User: Which surface of the target does this nanobody cover? The target is S-adenosylmethionine decarboxylase proenzyme from an unclassified Fusobacterium, possibly just one domain of it.

Target sequence: MEYEFCGTHLIAEGYFLNYDDLNNINLFLELLNKGIHKANVTNCGTLIKKFEPTGITIVILLSESHISIHTYPEKQALFLDIFTCGAKNPKIIFNEIKNYFSKKEKKGAKFDIKIFKRGKKN

Starting nanobody: EVQLVESGGGLVQAGESLRLSCAASGSTFTFYMMGWYRQPPGKQREGVAAIYADVYIEYAESVKGRFAISKANAKNTVYLQMNSLRPEDTAVYYCKVGDSVGKYWGQGTQVTVSS

Folding the sequences together gives this model.
């Protein structure tokens, strides 16, 4: 098969995010699956853990790689990892999260991202 | 293009059971969410039960222990088993499903529980 050993890894930190949204499983599944569709990748499976007293972890297996998100409502923050293989663009998925929280928080939400190219592109 | 076919509503006496079903078709994507909402007379629509990603289930506090949601993956069908029904459960019940492109509502089915 023709999967090349290369991909794009986006890691992100979000700050000043709404507490109730950070505990909302449906919100994150909606945003992530919309981004997955727009990025033309395939959701192969999802694991979800809701923590006491607050916080969510969601891990999504993609046919091309993976997504993970960990929320910290008590810190108004989250971590997000998106790895996509080949030419797929993880920023499309990230933008669903960023755009939602930027609208919701008006002028408060901040995201720090780093993007790494991994493997060899011949 | 997503189509929802609901069934199972009706008139029952308090303490009896009903089972609602909702078959979803027309999507080329897996539904990430399937669930039930209800609208009691004179009130706003409220959530009852939902399955997310086939692994995470939520219930409204008022129905815990009495209602059970389940899914038949091969047919994209979600069920709501409603046991020990009370007059306060009287409502129009709506199926809701979500895929990667949209959210879709059923037409609603009336459940009436008499004392």
């Amino acid at each position: 098969m023709e999967y090349e050993f290369c991909g794009t890894h986006l890691i992100a930190e979000g700050y000043f995010l709404n507490y109730d949204d950070l505990n909302n499983i449906n919100l994150f599944l909606e945003l992530l699956n919309k981004g997955i569709h727009k990025a033309n990748v395939t959701n192969c499976g999802t694991l979800i853990k809701k923590f006491e007293p607050t916080g969510i972890t969601i891990v999504i297996l993609l046919s091309e790689s993976h997504i993970s998100i960990h929320t910290y409502p008590e810190k108004q923050a989250l971590f997000l990892d998106i790895f996509t293989c080949g030419a797929k663009n993880p920023k499309i998925i990230f933008n669903e999260i960023k755009n939602y929280f930027s609208k919701k928080e008006k002028k408060g939400a901040k995201f720090d991202i780093k993007i790494f190219k991994r493997g060899k592109k011949n | 293009e997503v189509q929802l076919v609901e069934s199972g509503g009706g008139l029952v006496q308090a303490g009896e059971s009903l089972r609602l079903s909702c078959a979803a078709s027309g999507s080329t994507f897996t539904f990430y969410m399937m669930g039930w909402y209800r609208q009691p007379p004179g009130k706003q629509r409220e959530g009852v039960a939902a399955i997310y990603a086939d692994v995470y289930i939520e219930y409204a506090e008022s129905v815990k222990g009495r209602f059970a949601i389940s899914k038949a993956n091969a047919k994209n069908t979600v069920y709501l088993q409603m046991n020990s029904l009370r007059p306060e459960d009287t409502a129009v019940y709506y199926c809701k499903v979500g895929d990667s492109v949209g959210k879709y509502w059923g037409q609603g089915t009336q459940v009436t529980v008499s004392s």

Model: The modelled site spans a helical face of the target, from I25 to H37, and the neighbouring strand from T46 to K50. All structures and binding outcomes here are computed, not measured. Numbering is sequential along each chain, without an antibody scheme.

User: The starting design has no reliable pose, so binder Y56 in CDR2 and S100 in CDR3 have no assignable contacts. Is binding lost with Y56->F + S100->A?

Model: No, predicted binding improves, and this becomes the working design. F56 rests against target I25, I48 and K50, and A100 against target H37. Each replacement removes a hydroxyl, which plausibly eases burial against these side chains, though neither can be credited separately.

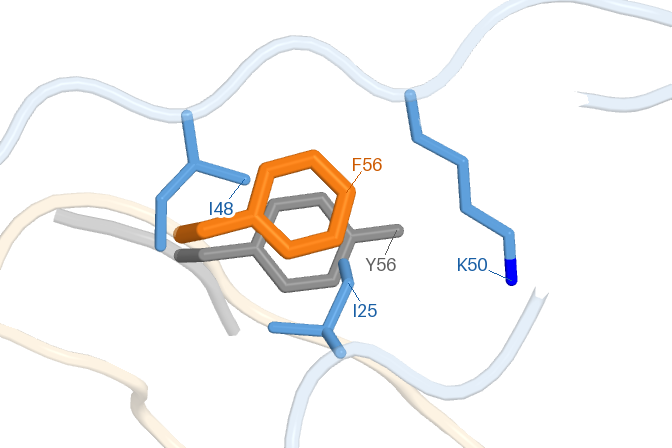
Y56->F beside target I25, I48 and K50, with the old side chain gray, the new one orange and target residues blue. These views use one predicted model apiece and draw its polar contacts as dashes; the description keeps to bonds found in a majority of the models.

User: Binder Y32 in CDR1 touches target L29, E30 and N33, while binder V55 touches target I48. Does the Y32->I + V55->F variant lose affinity?

Model: Yes, predicted affinity falls sharply, and no credible pose remains. Isoleucine may cover the helix poorly, or phenylalanine may crowd the strand.

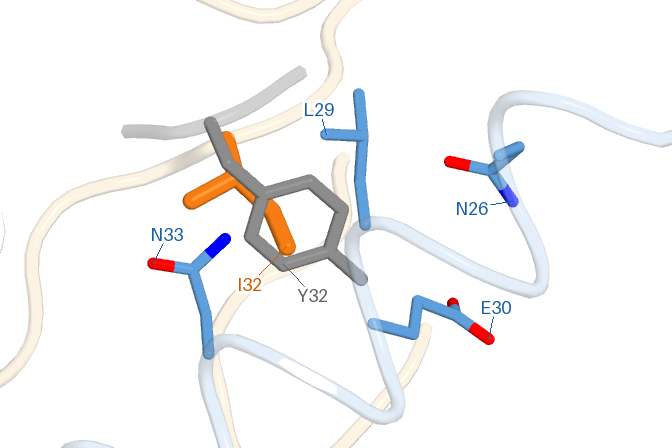
Y32->I with target N26, L29, E30 and N33.

User: Binder G98 in CDR3 makes no lasting contact with the target. Could G98->A strengthen binding?

Model: Yes, predicted binding rises, and A98 joins the working design. It makes no lasting contact either, so contacts do not explain the gain. Alanine restricts the backbone more than glycine and may steady the loop.

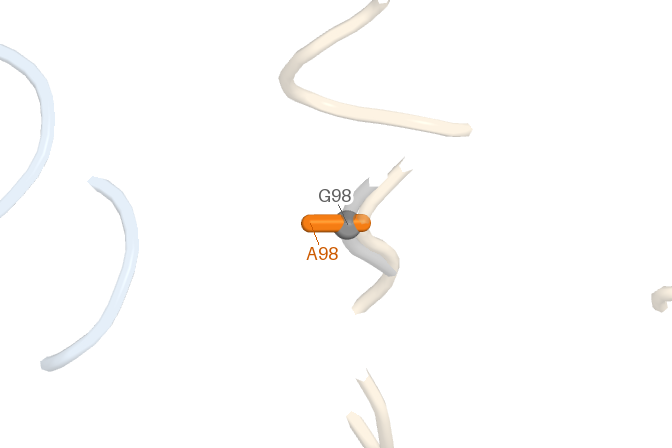
G98->A, with no target residue close enough to draw.

User: Binder Y32 lies on the helix, and F56 on target I25, I48 and K50. Is binding lost with Y32->D + F56->S?

Model: Yes, predicted binding declines steeply, leaving no dependable pose. Two aromatic rings disappear together, and aspartate may also be repelled by target E30.

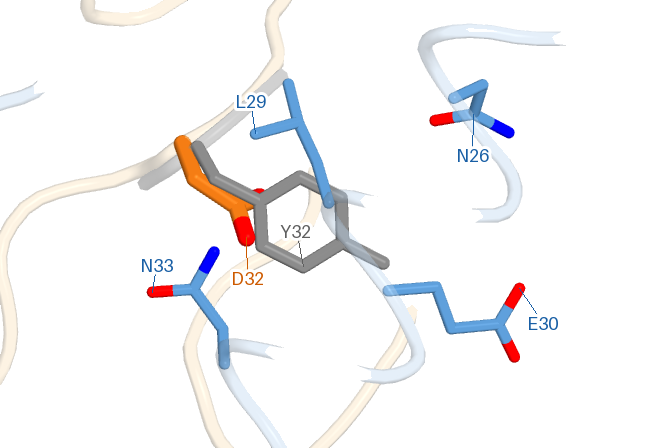
Y32->D laid onto the earlier design's pose, with target N26, L29, E30 and N33.

User: Binder Y52 in CDR2 contacts target I25, N26 and L29. Does the Y52->W variant lose affinity?

Model: Yes, the predicted loss is large, and the binder has no clear placement. This replacement comes alone, so the likely reading is that tryptophan's double ring is too bulky for this spot.

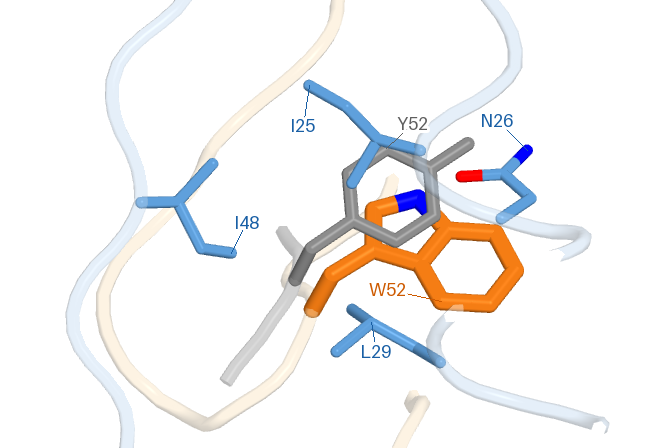
Y52->W with target I25, N26, L29 and I48.

User: Binder V55 touches target I48, and K103 in CDR3 lies against target E30, forming a salt bridge. Could V55->Q + K103->H boost binding?

Model: No, predicted binding stays about level, and the working design is unchanged. Q55 meets target L47 instead, while H103 only grazes E30. The salt bridge seems dispensable here, unless the glutamine offsets its loss.

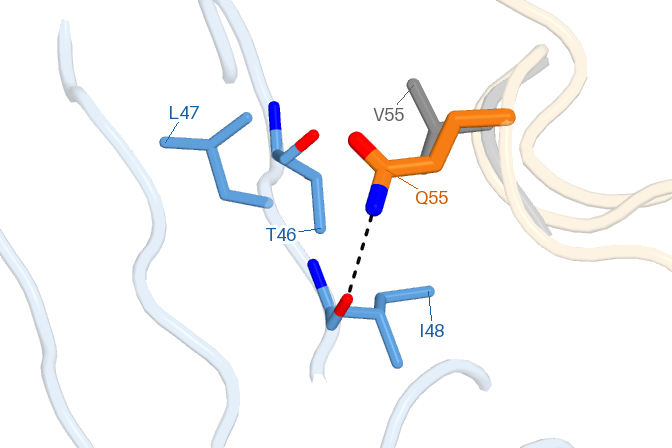
V55->Q with target T46, L47 and I48.

User: Binder F56 spans target I25, I48 and K50. Is binding lost with F56->I?

Model: Yes, predicted binding drops heavily, with no trustworthy pose. Both residues are hydrophobic, so shape probably matters: a flat ring can reach across the two target isoleucines and the lysine's hydrocarbon stem, where a shorter, branched side chain may not.

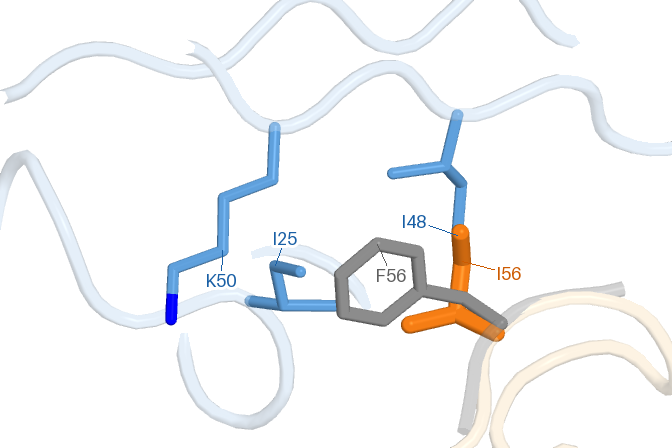
F56->I with target I25, I48 and K50.

User: Binder F29 in CDR1 rests on target H37, and binder Y32 on target L29, E30 and N33. Does the F29->K + Y32->H variant lose affinity?

Model: Yes, predicted affinity is lower, although a pose survives. K29 makes no persistent contact, and H32 keeps target L29 and N33 but misses E30. Histidine's smaller ring may partly substitute for tyrosine, and either lost contact could account for the decline.

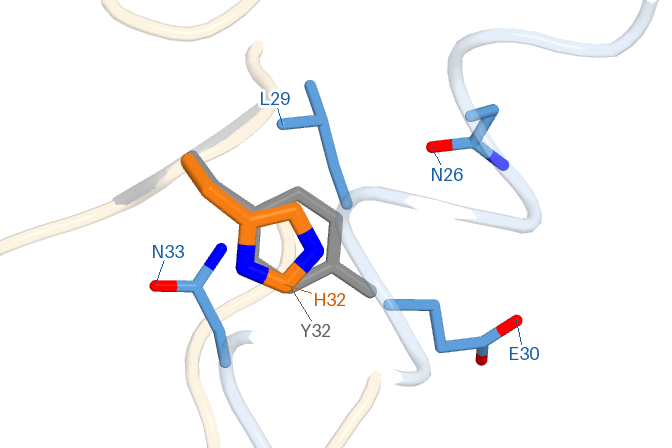
Y32->H with target N26, L29, E30 and N33.

User: With binder Y32 on the helix and F56 reaching the strand, could Y32->F + F56->S boost binding?

Model: No, it likely reduces binding greatly, and the model cannot settle on a pose. Removing the ring at 56 could be enough, so this says little about tyrosine's hydroxyl at 32.

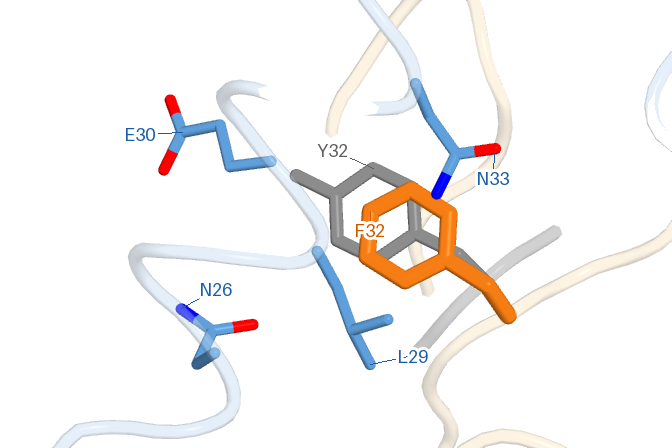
Y32->F with target N26, L29, E30 and N33.

User: Binder Y52 touches target I25, N26 and L29, and binder E58 forms a salt bridge with target K50. Is binding lost with Y52->V + E58->L?

Model: Yes, predicted binding is much weaker, and the pose becomes uncertain. Valine may be too short to reach the helix, and leucine cannot pair with lysine's charge. Their effects cannot be separated.

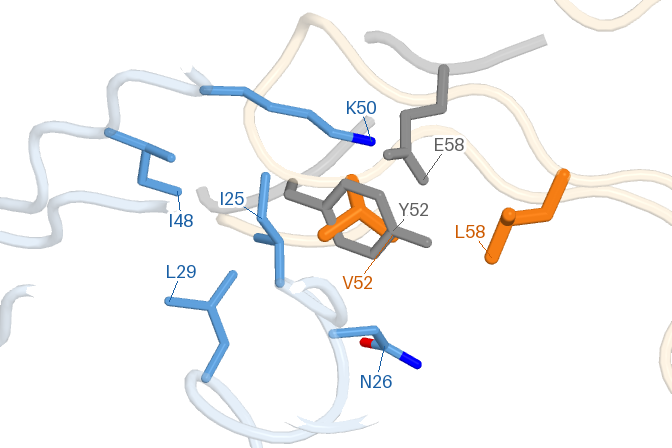
Y52->V + E58->L with target I25, N26, L29, I48 and K50.

User: Binder V101 in CDR3 touches target H37, at the opposite end of the helical face from binder Y52. Does the Y52->E + V101->P variant lose affinity?

Model: Yes, expected affinity drops a long way, with no convincing pose. Glutamate would bring a charge against nonpolar target I25 and L29, while proline could distort CDR3.

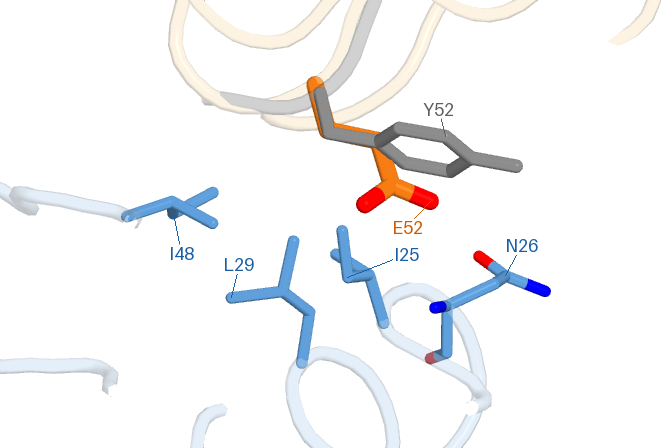
Y52->E laid onto the earlier design's pose, with target I25, N26, L29 and I48.

User: Binder Y32 covers target L29, E30 and N33, and F56 covers target I25, I48 and K50. Could Y32->F + F56->Q boost binding?

Model: No, predicted binding falls far below the working design, and no firm pose emerges. Glutamine is longer than serine but still polar, and probably suits the isoleucine patch poorly. The effect of F32 again stays unresolved.

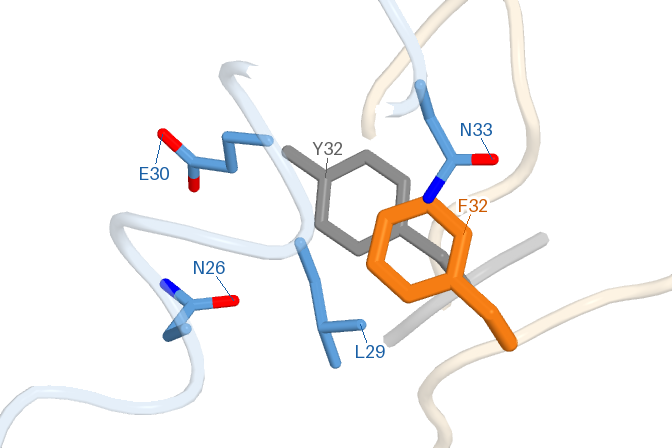
Y32->F with target N26, L29, E30 and N33.

User: Is binding lost with Y32->A alone, given that this binder tyrosine touches target L29, E30 and N33?

Model: Yes, predicted binding declines severely, and the pose is no longer reliable. This isolates the importance of position 32: a methyl group presumably leaves bare the helical surface that the ring covers.

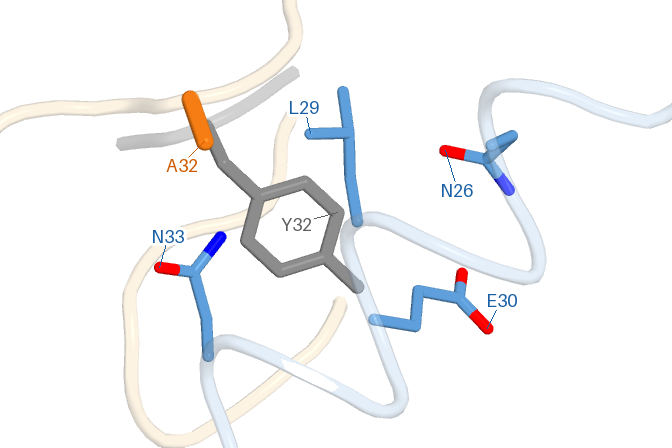
Y32->A with target N26, L29, E30 and N33.

User: Binder Y32 sits on the helix and V55 on target I48. Does the Y32->F + V55->G variant lose affinity?

Model: Yes, a large loss is predicted, without a definite pose. F56 is intact this time, so the hydroxyl at 32 may matter. However, glycine removes the side chain at 55 and may loosen CDR2, which could equally explain it.

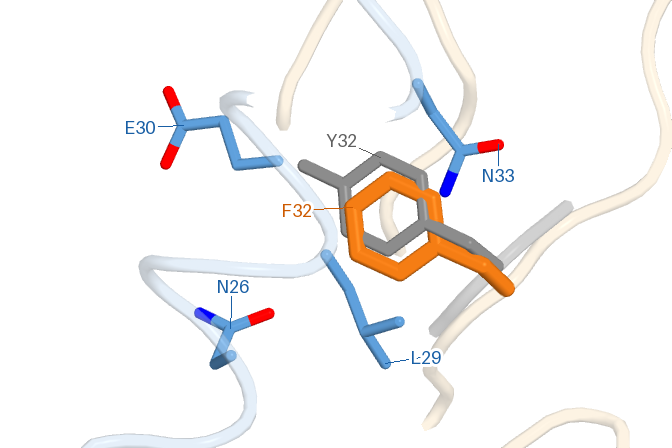
Y32->F with target N26, L29, E30 and N33.

User: Binder Y32 touches acidic E30 on the target, along with L29 and N33. Could Y32->K boost binding?

Model: No, it likely weakens binding substantially, and no secure pose is found. Lysine could in principle pair with E30, but a flexible charged chain apparently cannot replace the ring's broad contact.

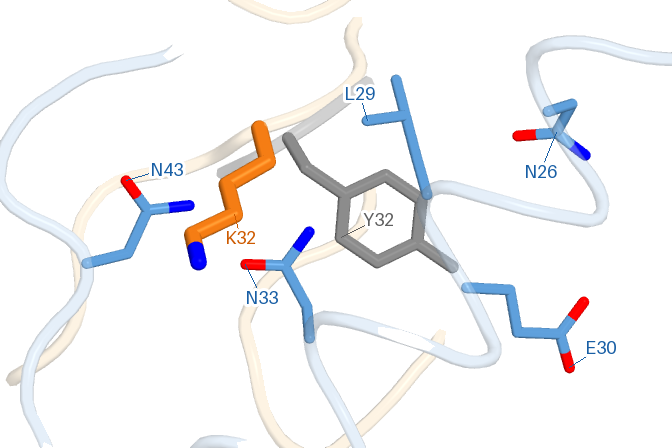
Y32->K laid onto the earlier design's pose, with target N26, L29, E30, N33 and N43.

User: Binder Y32 and K103 both touch target E30, the lysine through a salt bridge. Is binding lost with Y32->P + K103->L?

Model: Yes, modelled binding falls steeply, leaving the placement unresolved. Proline removes the aromatic ring and may bend CDR1. Position 32 is the likelier culprit, since an earlier variant holds level without the K103 bridge, though leucine may contribute.

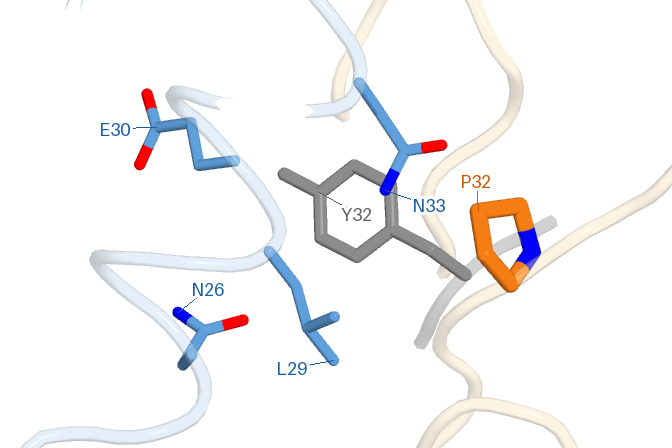
Y32->P with target N26, L29, E30 and N33.

User: Binder T30 in CDR1 has no consistent target contact, and Y52 touches target I25, N26 and L29. Does the T30->P + Y52->L variant lose affinity?

Model: No, it gains predicted affinity and becomes the working design. L52 keeps target I25 and N26, binder A53 now meets target L29, and the salt bridge from binder E58 to target K50 disappears. P30 makes no lasting contact.

Leucine may fit more snugly, being slimmer than tyrosine or tryptophan, longer than valine and, unlike glutamate, uncharged. Proline may also stiffen CDR1, so the credit remains unassigned.

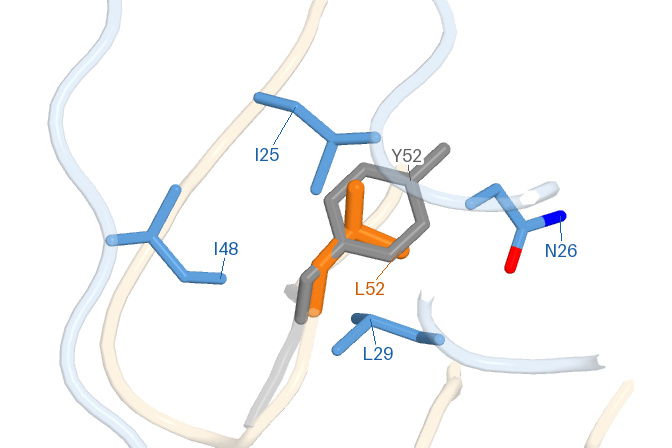
Y52->L with target I25, N26, L29 and I48.

User: Which design is best overall?

Model: The one carrying T30->P + Y52->L + Y56->F + G98->A + S100->A. Its predicted binding is far better than the start's, with moderate confidence in the interface.

Final nanobody: EVQLVESGGGLVQAGESLRLSCAASGSTFPFYMMGWYRQPPGKQREGVAAILADVFIEYAESVKGRFAISKANAKNTVYLQMNSLRPEDTAVYYCKVADAVGKYWGQGTQVTVSS

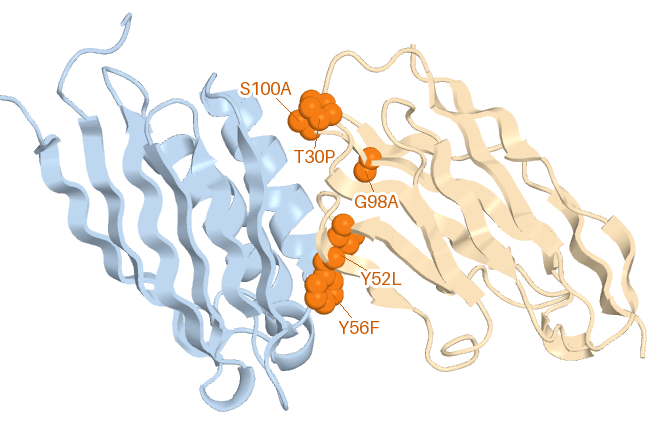
The whole final complex, with the target pale blue, the binder pale orange and side chains that differ from the start as orange spheres.

User: What does this target want from a binder?

Model: The predictions favor two aromatic anchors on the binder: Y32 across target L29, E30 and N33, and F56 across target I25, I48 and K50. Between them, they favor a medium-sized hydrophobic residue, L52, against target I25 and N26, at least when accompanied by P30. Binder A53 adds contact with target L29 and T46, and V55 with target I48.

Farther along the helix, nonpolar binder F29, A100 and V101 gather around target H37, with A100 also touching N33. Alanine is preferred to glycine at binder 98, perhaps for loop shape. Binder K103 pairs with target E30, but fitted packing appears to count for more than either salt bridge.

The predictions argue against alanine or lysine at binder 32, tryptophan at 52 and isoleucine at 56, each costly alone. Polar residues at 56 and valine or glutamate at 52 also look unfavorable, though that evidence comes only from paired replacements.